The surface of the cyanobacterial protein Thf1 that this nanobody covers is built from helices and neighboring loops. It offers a hydrophobic patch of leucine, isoleucine and proline, along with a tyrosine, accessible backbone and several charged side chains. Every structure and every effect on binding described here is computed, not measured.

Target sequence: MNPVRTLSATKAAFFSAYPRPINAVYRRVVEELLVELHLTTVNSTFVYDPFFALGLVTLYDGLMEAYHPPEQREAIFNALCKALHLKPEVLRKNARDLLELMGSGDPRQRLDLLCLKPEAEDVGGLKAILERMTQPPYAYSRVLAVGLYTAYEVVAKSLYEEPEERTRRFLENVVSKLPFSTERVRKDLELYRSSLDRMKQARAVVEEMVKAARRQQERRQSAASLPETSLGDPSKPGS

Starting nanobody: DVQLVESGGGLVQPGGSLRLSCAASESTISDYIMAWYRQGPGEQRELVAVINIDGAIKYADSVKGRFTISRDNAKNMVYLLMSNLRPEDTAVYYCNRILRTPWGQGTQVTVSS

A model of the two together, with the target as the first chain:
Amino acid sequence: MNPVRTLSATKAAFFSAYPRPINAVYRRVVEELLVELHLTTVNSTFVYDPFFALGLVTLYDGLMEAYHPPEQREAIFNALCKALHLKPEVLRKNARDLLELMGSGDPRQRLDLLCLKPEAEDVGGLKAILERMTQPPYAYSRVLAVGLYTAYEVVAKSLYEEPEERTRRFLENVVSKLPFSTERVRKDLELYRSSLDRMKQARAVVEEMVKAARRQQERRQSAASLPETSLGDPSKPGS
Amino acid sequence: DVQLVESGGGLVQPGGSLRLSCAASESTISDYIMAWYRQGPGEQRELVAVINIDGAIKYADSVKGRFTISRDNAKNMVYLLMSNLRPEDTAVYYCNRILRTPWGQGTQVTVSS
């Protein structure tokens, strides 16, 4: 049995690469993502492809959208990639190339390729990638599902207006041609959307708590402006 | 971005052989799915051979059994060994990362009597 990189080694590599505190709102989601990506990438049947790259970039950027400052958001991404033995510049380039290809040309032709229609001619090697997925071993992951769906959405938004119809057609016409469980893909996409919603809600709660704390601090500073505070001389904030 | 330079083309008789080379100067080709494409006169560019990061290879049906794609990671090179060449193999051959839109100059292969 060949040794497999342990989760504790992956976590140690991540915290070595990003030794700074992570904002409390995002700490759990970063840890959960690190664990999920570790388990995905150490799987002996894991195959890197541009849809996986798109999925990882899309998932990370979505969950971390409001993380400030942007330099730290990128530093955390780089640390995740380093811990997982992935190159962040390669992931982002592959994701960008895939999106550019999906967004160029005829949306119907791109959709036919994603659906692996026999008459669809390959463009840029897109069909070859999808056909490789049909040849075991090829490990499925939620990250791969997010990448497939994100690429699909580039063309499907111009063809089908309703989000629920787009998801149904994705499952029936794209996923059905691949050796992955349609039900598992559906659940993974639901969990992905739920995770994005949780991050939006958590951000909104923290913003309200910050506003309330600021209002309370302003009242205390106003009440504390009397002589008892004259020994320390910090300038008071306005209003 | 990565620069890819194709070479090794030329004029060859039917039944002959050529080896095409693809050199990358600025990034590691082992990080990417690499492919050879070709475009004949008045034709659309078509995929000829793909080599995946895990080493899996796929050929177009028209070249299967005659062409061999390979990769030398130490030299940062991709190769296409073409054997038993036919007039219909006449084309400009391009190397690229799969899905990448910018193309190099390519290398001309002409198979004629």

Numbering is sequential along each chain, without an antibody scheme, and mutations always belong to the binder. Initially, L99 in the binder's CDR3 lies against target P50, L98, L101, L126 and I129, and its backbone hydrogen-bonds to that of target G124. CDR1 meets target P50, K87, V90 and N94, while CDR2 reaches target Y48, E131 and R132. This design begins as the current lead.

I53L/L99W is predicted to destabilize the complex. In the lead, binder I53 rests on target Y48 and binder L99 occupies the hydrophobic patch. The mutant cannot be placed reliably, so its contacts are unknown. Tryptophan may be too bulky, but its effect cannot be separated from that of I53L.

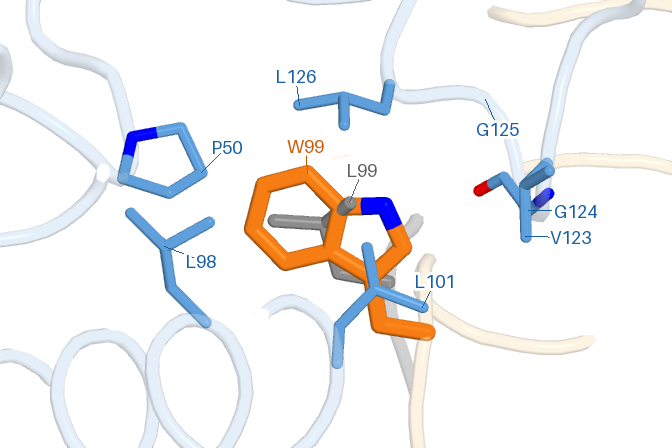
L99W near target P50, L98, L101 and L126, with the old side chain gray, the new one orange and target residues blue. Each close-up shows one of several predicted models, with close polar atoms joined by dashes; the text follows the consensus of the predictions, so the two can differ.

T28E/I53V/I98S is predicted to be tolerated, with essentially no net change, and is not kept. Binder residue 28 only grazes target K87 either way, and the shorter V53 loses most of the contact with target Y48. In CDR3, S98 trades packing against target G125 and I129 for a hydrogen bond to the target G124 backbone, which may offset the losses.

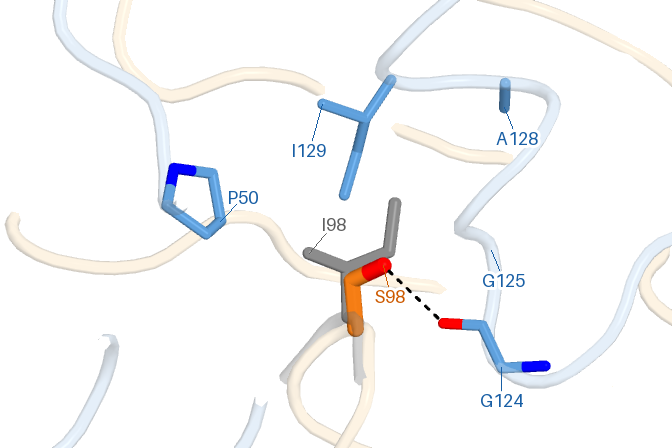
I98S beside target G124, G125 and I129.

With Y32H/I53A, predicted affinity falls sharply. The lead sets Y32 of CDR1 against target V90 and N94, and I53 of CDR2 against target Y48. Both replacements are smaller and plausibly cover less surface, although no dependable structure emerges to confirm this.

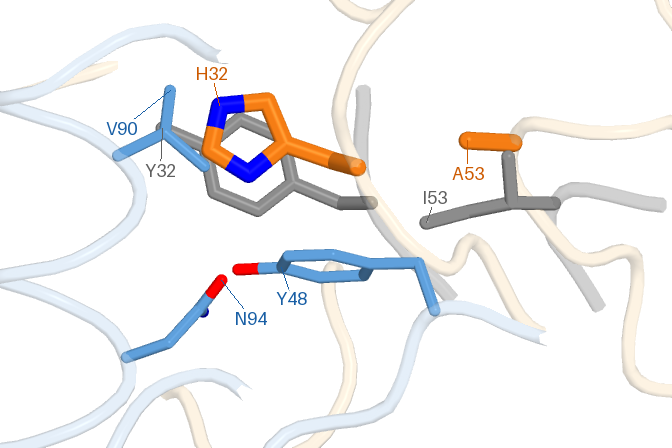
Y32H/I53A with target Y48, V90 and N94.

V50P/I53N/R100M is computed to be strongly unfavorable, leaving the binding mode uncertain. Binder V50 and R100 had only brushed target A128 and D97, respectively. Proline may distort the strand entering CDR2, while asparagine puts a polar group where isoleucine met target Y48.

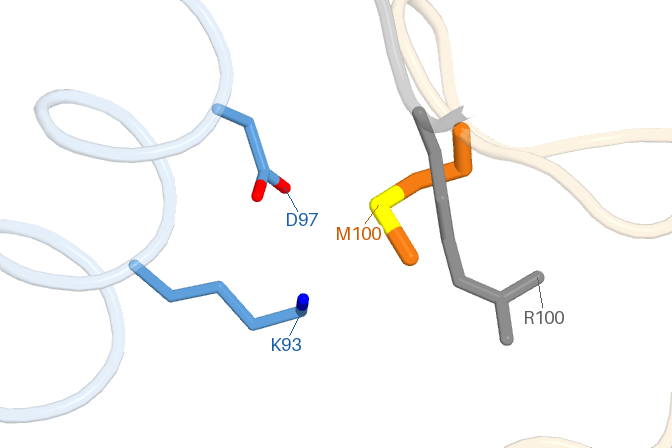
R100M near target K93 and D97.

I57T/K58M is predicted to stabilize the complex greatly and becomes the current lead. Binder position 57 has no steady target contact before or after. Next to it in CDR2, the lysine's salt bridge to target E131 gives way to methionine packing against target A128 and R132. A flexible nonpolar chain may suit the alanine and the arginine's hydrocarbon stem, though neither mutation is tested alone.

Contacts also shift elsewhere. Binder I33 now meets target Y48, binder N52 hydrogen-bonds to that tyrosine's backbone, and binder L99 reaches target N94. Binder Y32 leaves target N94, and binder D1 and D54 lose their salt bridges to target K93 and R132.

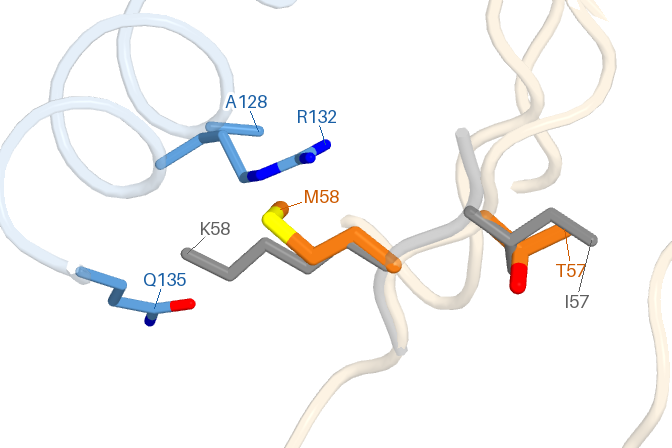
I57T/K58M near target A128, R132 and Q135, with the old binder laid onto the new pose.

I33T/I53V/M58N is predicted to be severely damaging and yields no trustworthy pose. In the lead, binder I33 covers target Y48 and P50, and binder M58 covers target A128 and R132. Since I53V was tolerated in an earlier combination, the two polar replacements are the likelier cause.

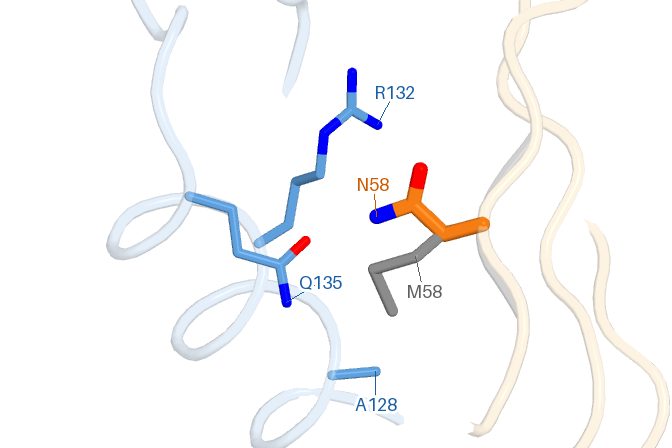
M58N near target A128, R132 and Q135, superimposed on the lead's pose.

Predicted affinity drops steeply for I33F/R97I, whose placement is unresolved. Replacing binder R97 removes a positive charge near target K93, which might seem helpful, but this arginine also paired with target D97 in the starting design. Phenylalanine may meanwhile crowd target Y48 and P50, where isoleucine fitted.

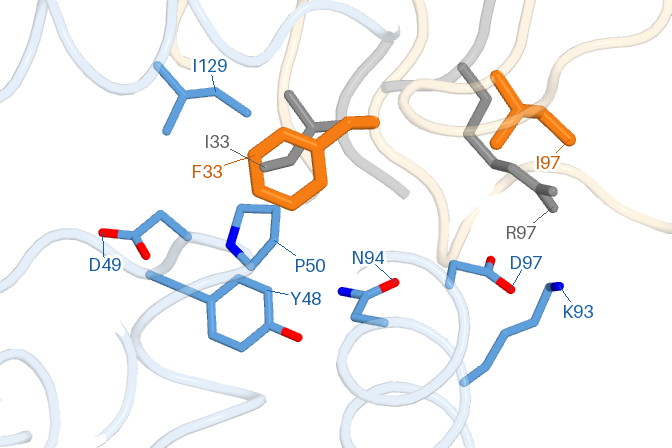
I33F/R97I with target Y48, P50, K93 and D97.

Y32W/V50W/T57E is predicted to be advantageous, and all three mutations pass into the current lead. Binder W32 lies against target K93, as the tyrosine did, and binder E57 makes no steady contact. The clearest difference is in CDR2: V50 scarcely reached target A128, whereas W50 presses on target I129 and R132. Its broad ring suits both an aliphatic side chain and an arginine, a plausible but unisolated source of the gain. Binder I33 and I98 lose their packing on target P50 and G125, respectively.

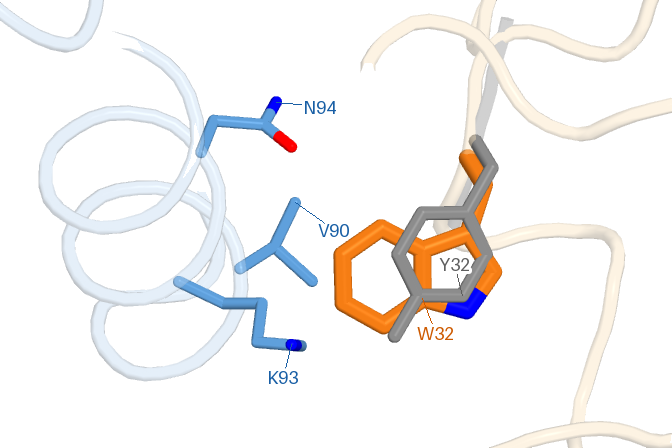
Y32W beside target V90, K93 and N94.

D31I/M58W/L99Q is computed to be highly unfavorable, with no reliable bound arrangement. The mutations remove the CDR1 carboxylate that pairs with target K87, enlarge the side chain on target R132, and offer an amide to the hydrophobic patch. Any of these could contribute.

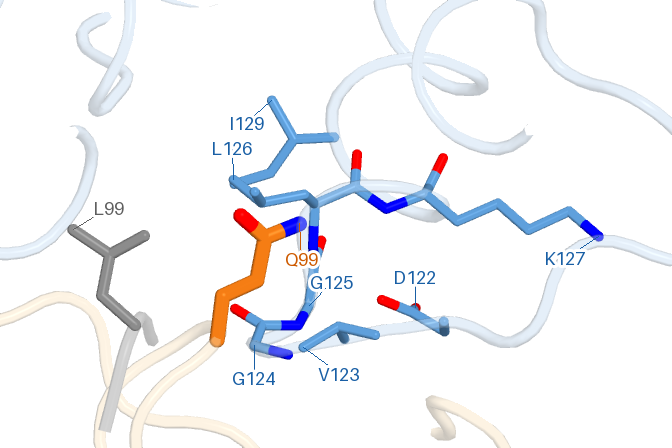
L99Q near target G124, L126 and I129, overlaid on the lead's pose.

D31R/I33L/I98P is predicted to destabilize the complex markedly, and its contacts cannot be assigned. Binder R31 would face a like charge in target K87, and leucine reshapes the side chain on target Y48. Binder I98 was touching the target only lightly, so any harm from proline may come through the shape of CDR3.

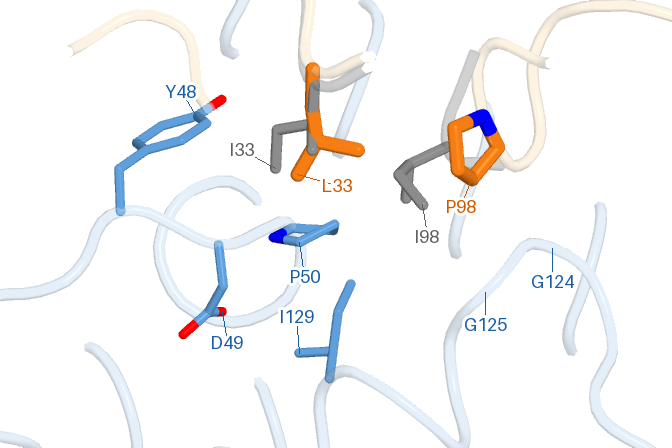
I33L/I98P near target Y48, P50, G124 and G125, placed on the lead's pose.

W32F/L99A lowers predicted affinity substantially. Binder F32 still meets target K93. Binder A99 keeps the backbone hydrogen bond to target G124 but loses the leucine's packing on target P50, N94, D97, L98 and L126. This suggests that the hydrogen bond cannot substitute for a side chain filling the patch.

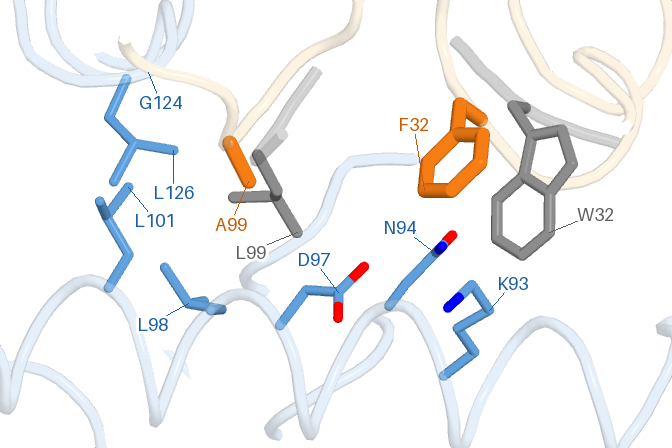
W32F/L99A with target K93, N94, L98, G124 and L126.

M58N/I98V/L99F is predicted to be very damaging. Binder N58 hydrogen-bonds to target R132 in place of methionine's packing, and V98 in CDR3 remains marginal. Binder F99 contacts much of the hydrophobic patch but loses the backbone hydrogen bond to target G124, which framework Y37 now touches and hydrogen-bonds to. Binder I33 regains target P50, and binder R97 is no longer near target K93. The lost interactions may matter, but these mixed changes do not readily explain so large a decline.

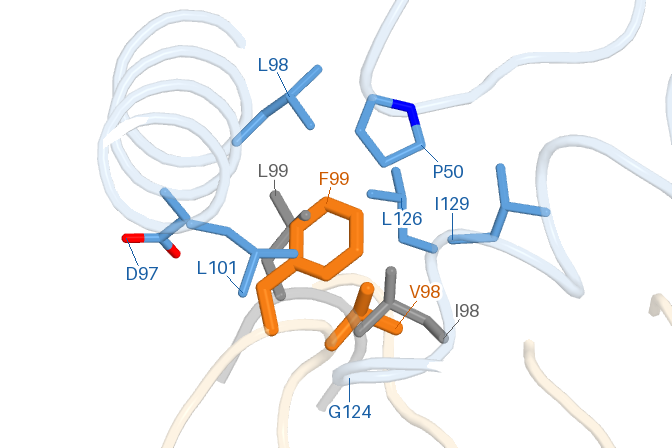
I98V/L99F among target P50, L98, L101, G124 and I129.

For W32M/R97H/L99H, the computed effect is strongly unfavorable, and no clear pose is found. The binder loses both the aromatic ring and the like charge beside target K93. Polar, flat histidine is probably a poor replacement for leucine against target L98 and L126.

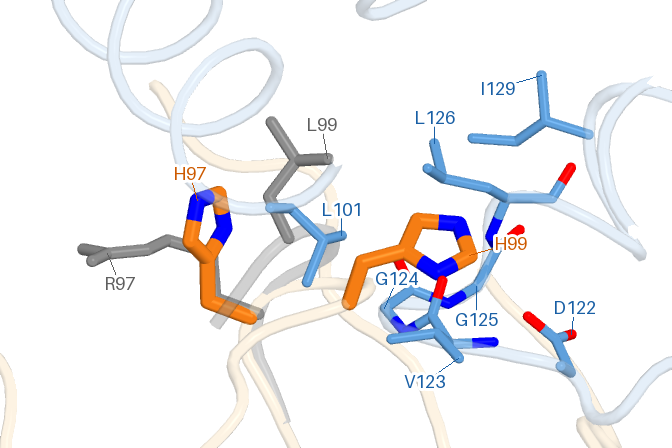
R97H/L99H near target L101, G124, L126 and I129, aligned to the lead's pose.

I33F/L99S brings a large fall in predicted affinity, without a credible model of the complex. Serine is likely too small and polar for the patch that leucine covered, while phenylalanine adds bulk beside target Y48.

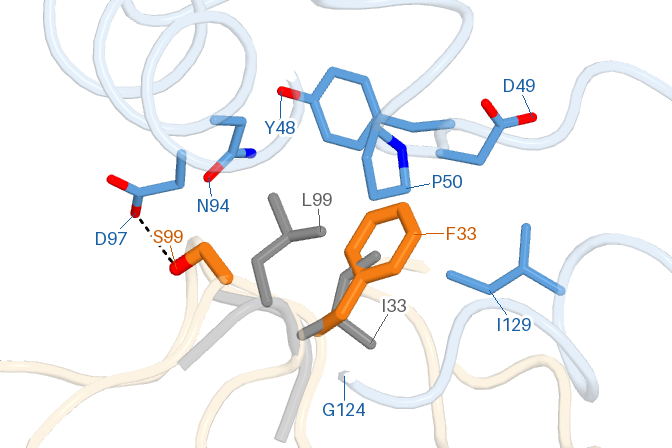
I33F/L99S with target Y48, P50, N94 and D97.

D31F/N52V/I53L is predicted to destabilize the complex considerably. Binder F31 lies against target H85 and K87, giving up the aspartate's salt bridge and its contact with target V90. Binder V52 touches target V47 but cannot make the asparagine's hydrogen bond to the target Y48 backbone, while binder L53 stays on that tyrosine. The new packing apparently fails to repay the lost polar interactions.

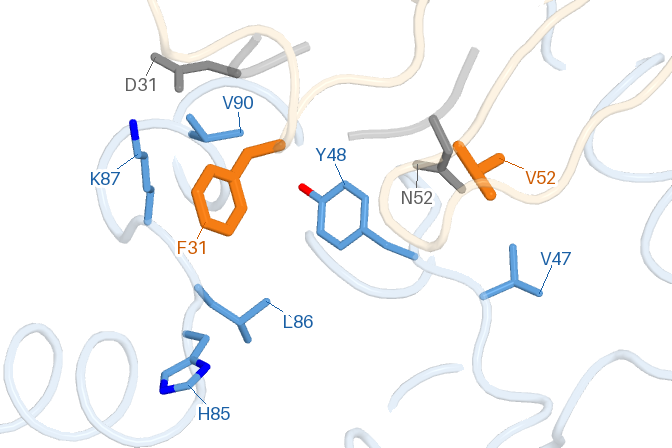
D31F/N52V near target V47, Y48, H85 and K87.

The best design overall carries Y32W/V50W/I57E/K58M relative to the start. Its predicted affinity is far higher, and its interface is modelled with confidence.

Final nanobody: DVQLVESGGGLVQPGGSLRLSCAASESTISDWIMAWYRQGPGEQRELVAWINIDGAEMYADSVKGRFTISRDNAKNMVYLLMSNLRPEDTAVYYCNRILRTPWGQGTQVTVSS

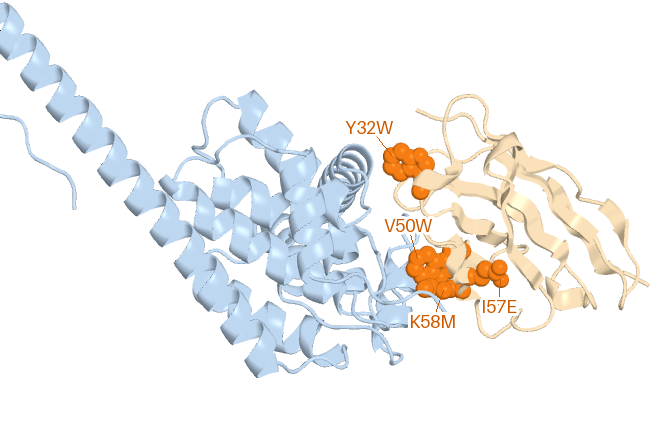
The final complex, with Thf1 pale blue, the binder pale orange and side chains that differ from the start as orange spheres.

Against Thf1, the predictions favor leucine at binder position 99, covering the hydrophobic patch while its backbone bonds to target G124. In CDR2 they favor large nonpolar side chains, W50 and M58, around target I129 and R132. They also favor binder I33 and I53 on target Y48, an aromatic residue at binder position 32 on target K93, and two polar anchors: binder D31 for target K87 and binder N52 for the target Y48 backbone.

Binder positions 28, 57 and 98 look more permissive. The predictions disfavor combinations that replace the binder's L99, I33 or R97, remove its polar anchors, or put proline at its position 50 or 98. Because every mutant combines several mutations, these preferences for individual positions remain inferences.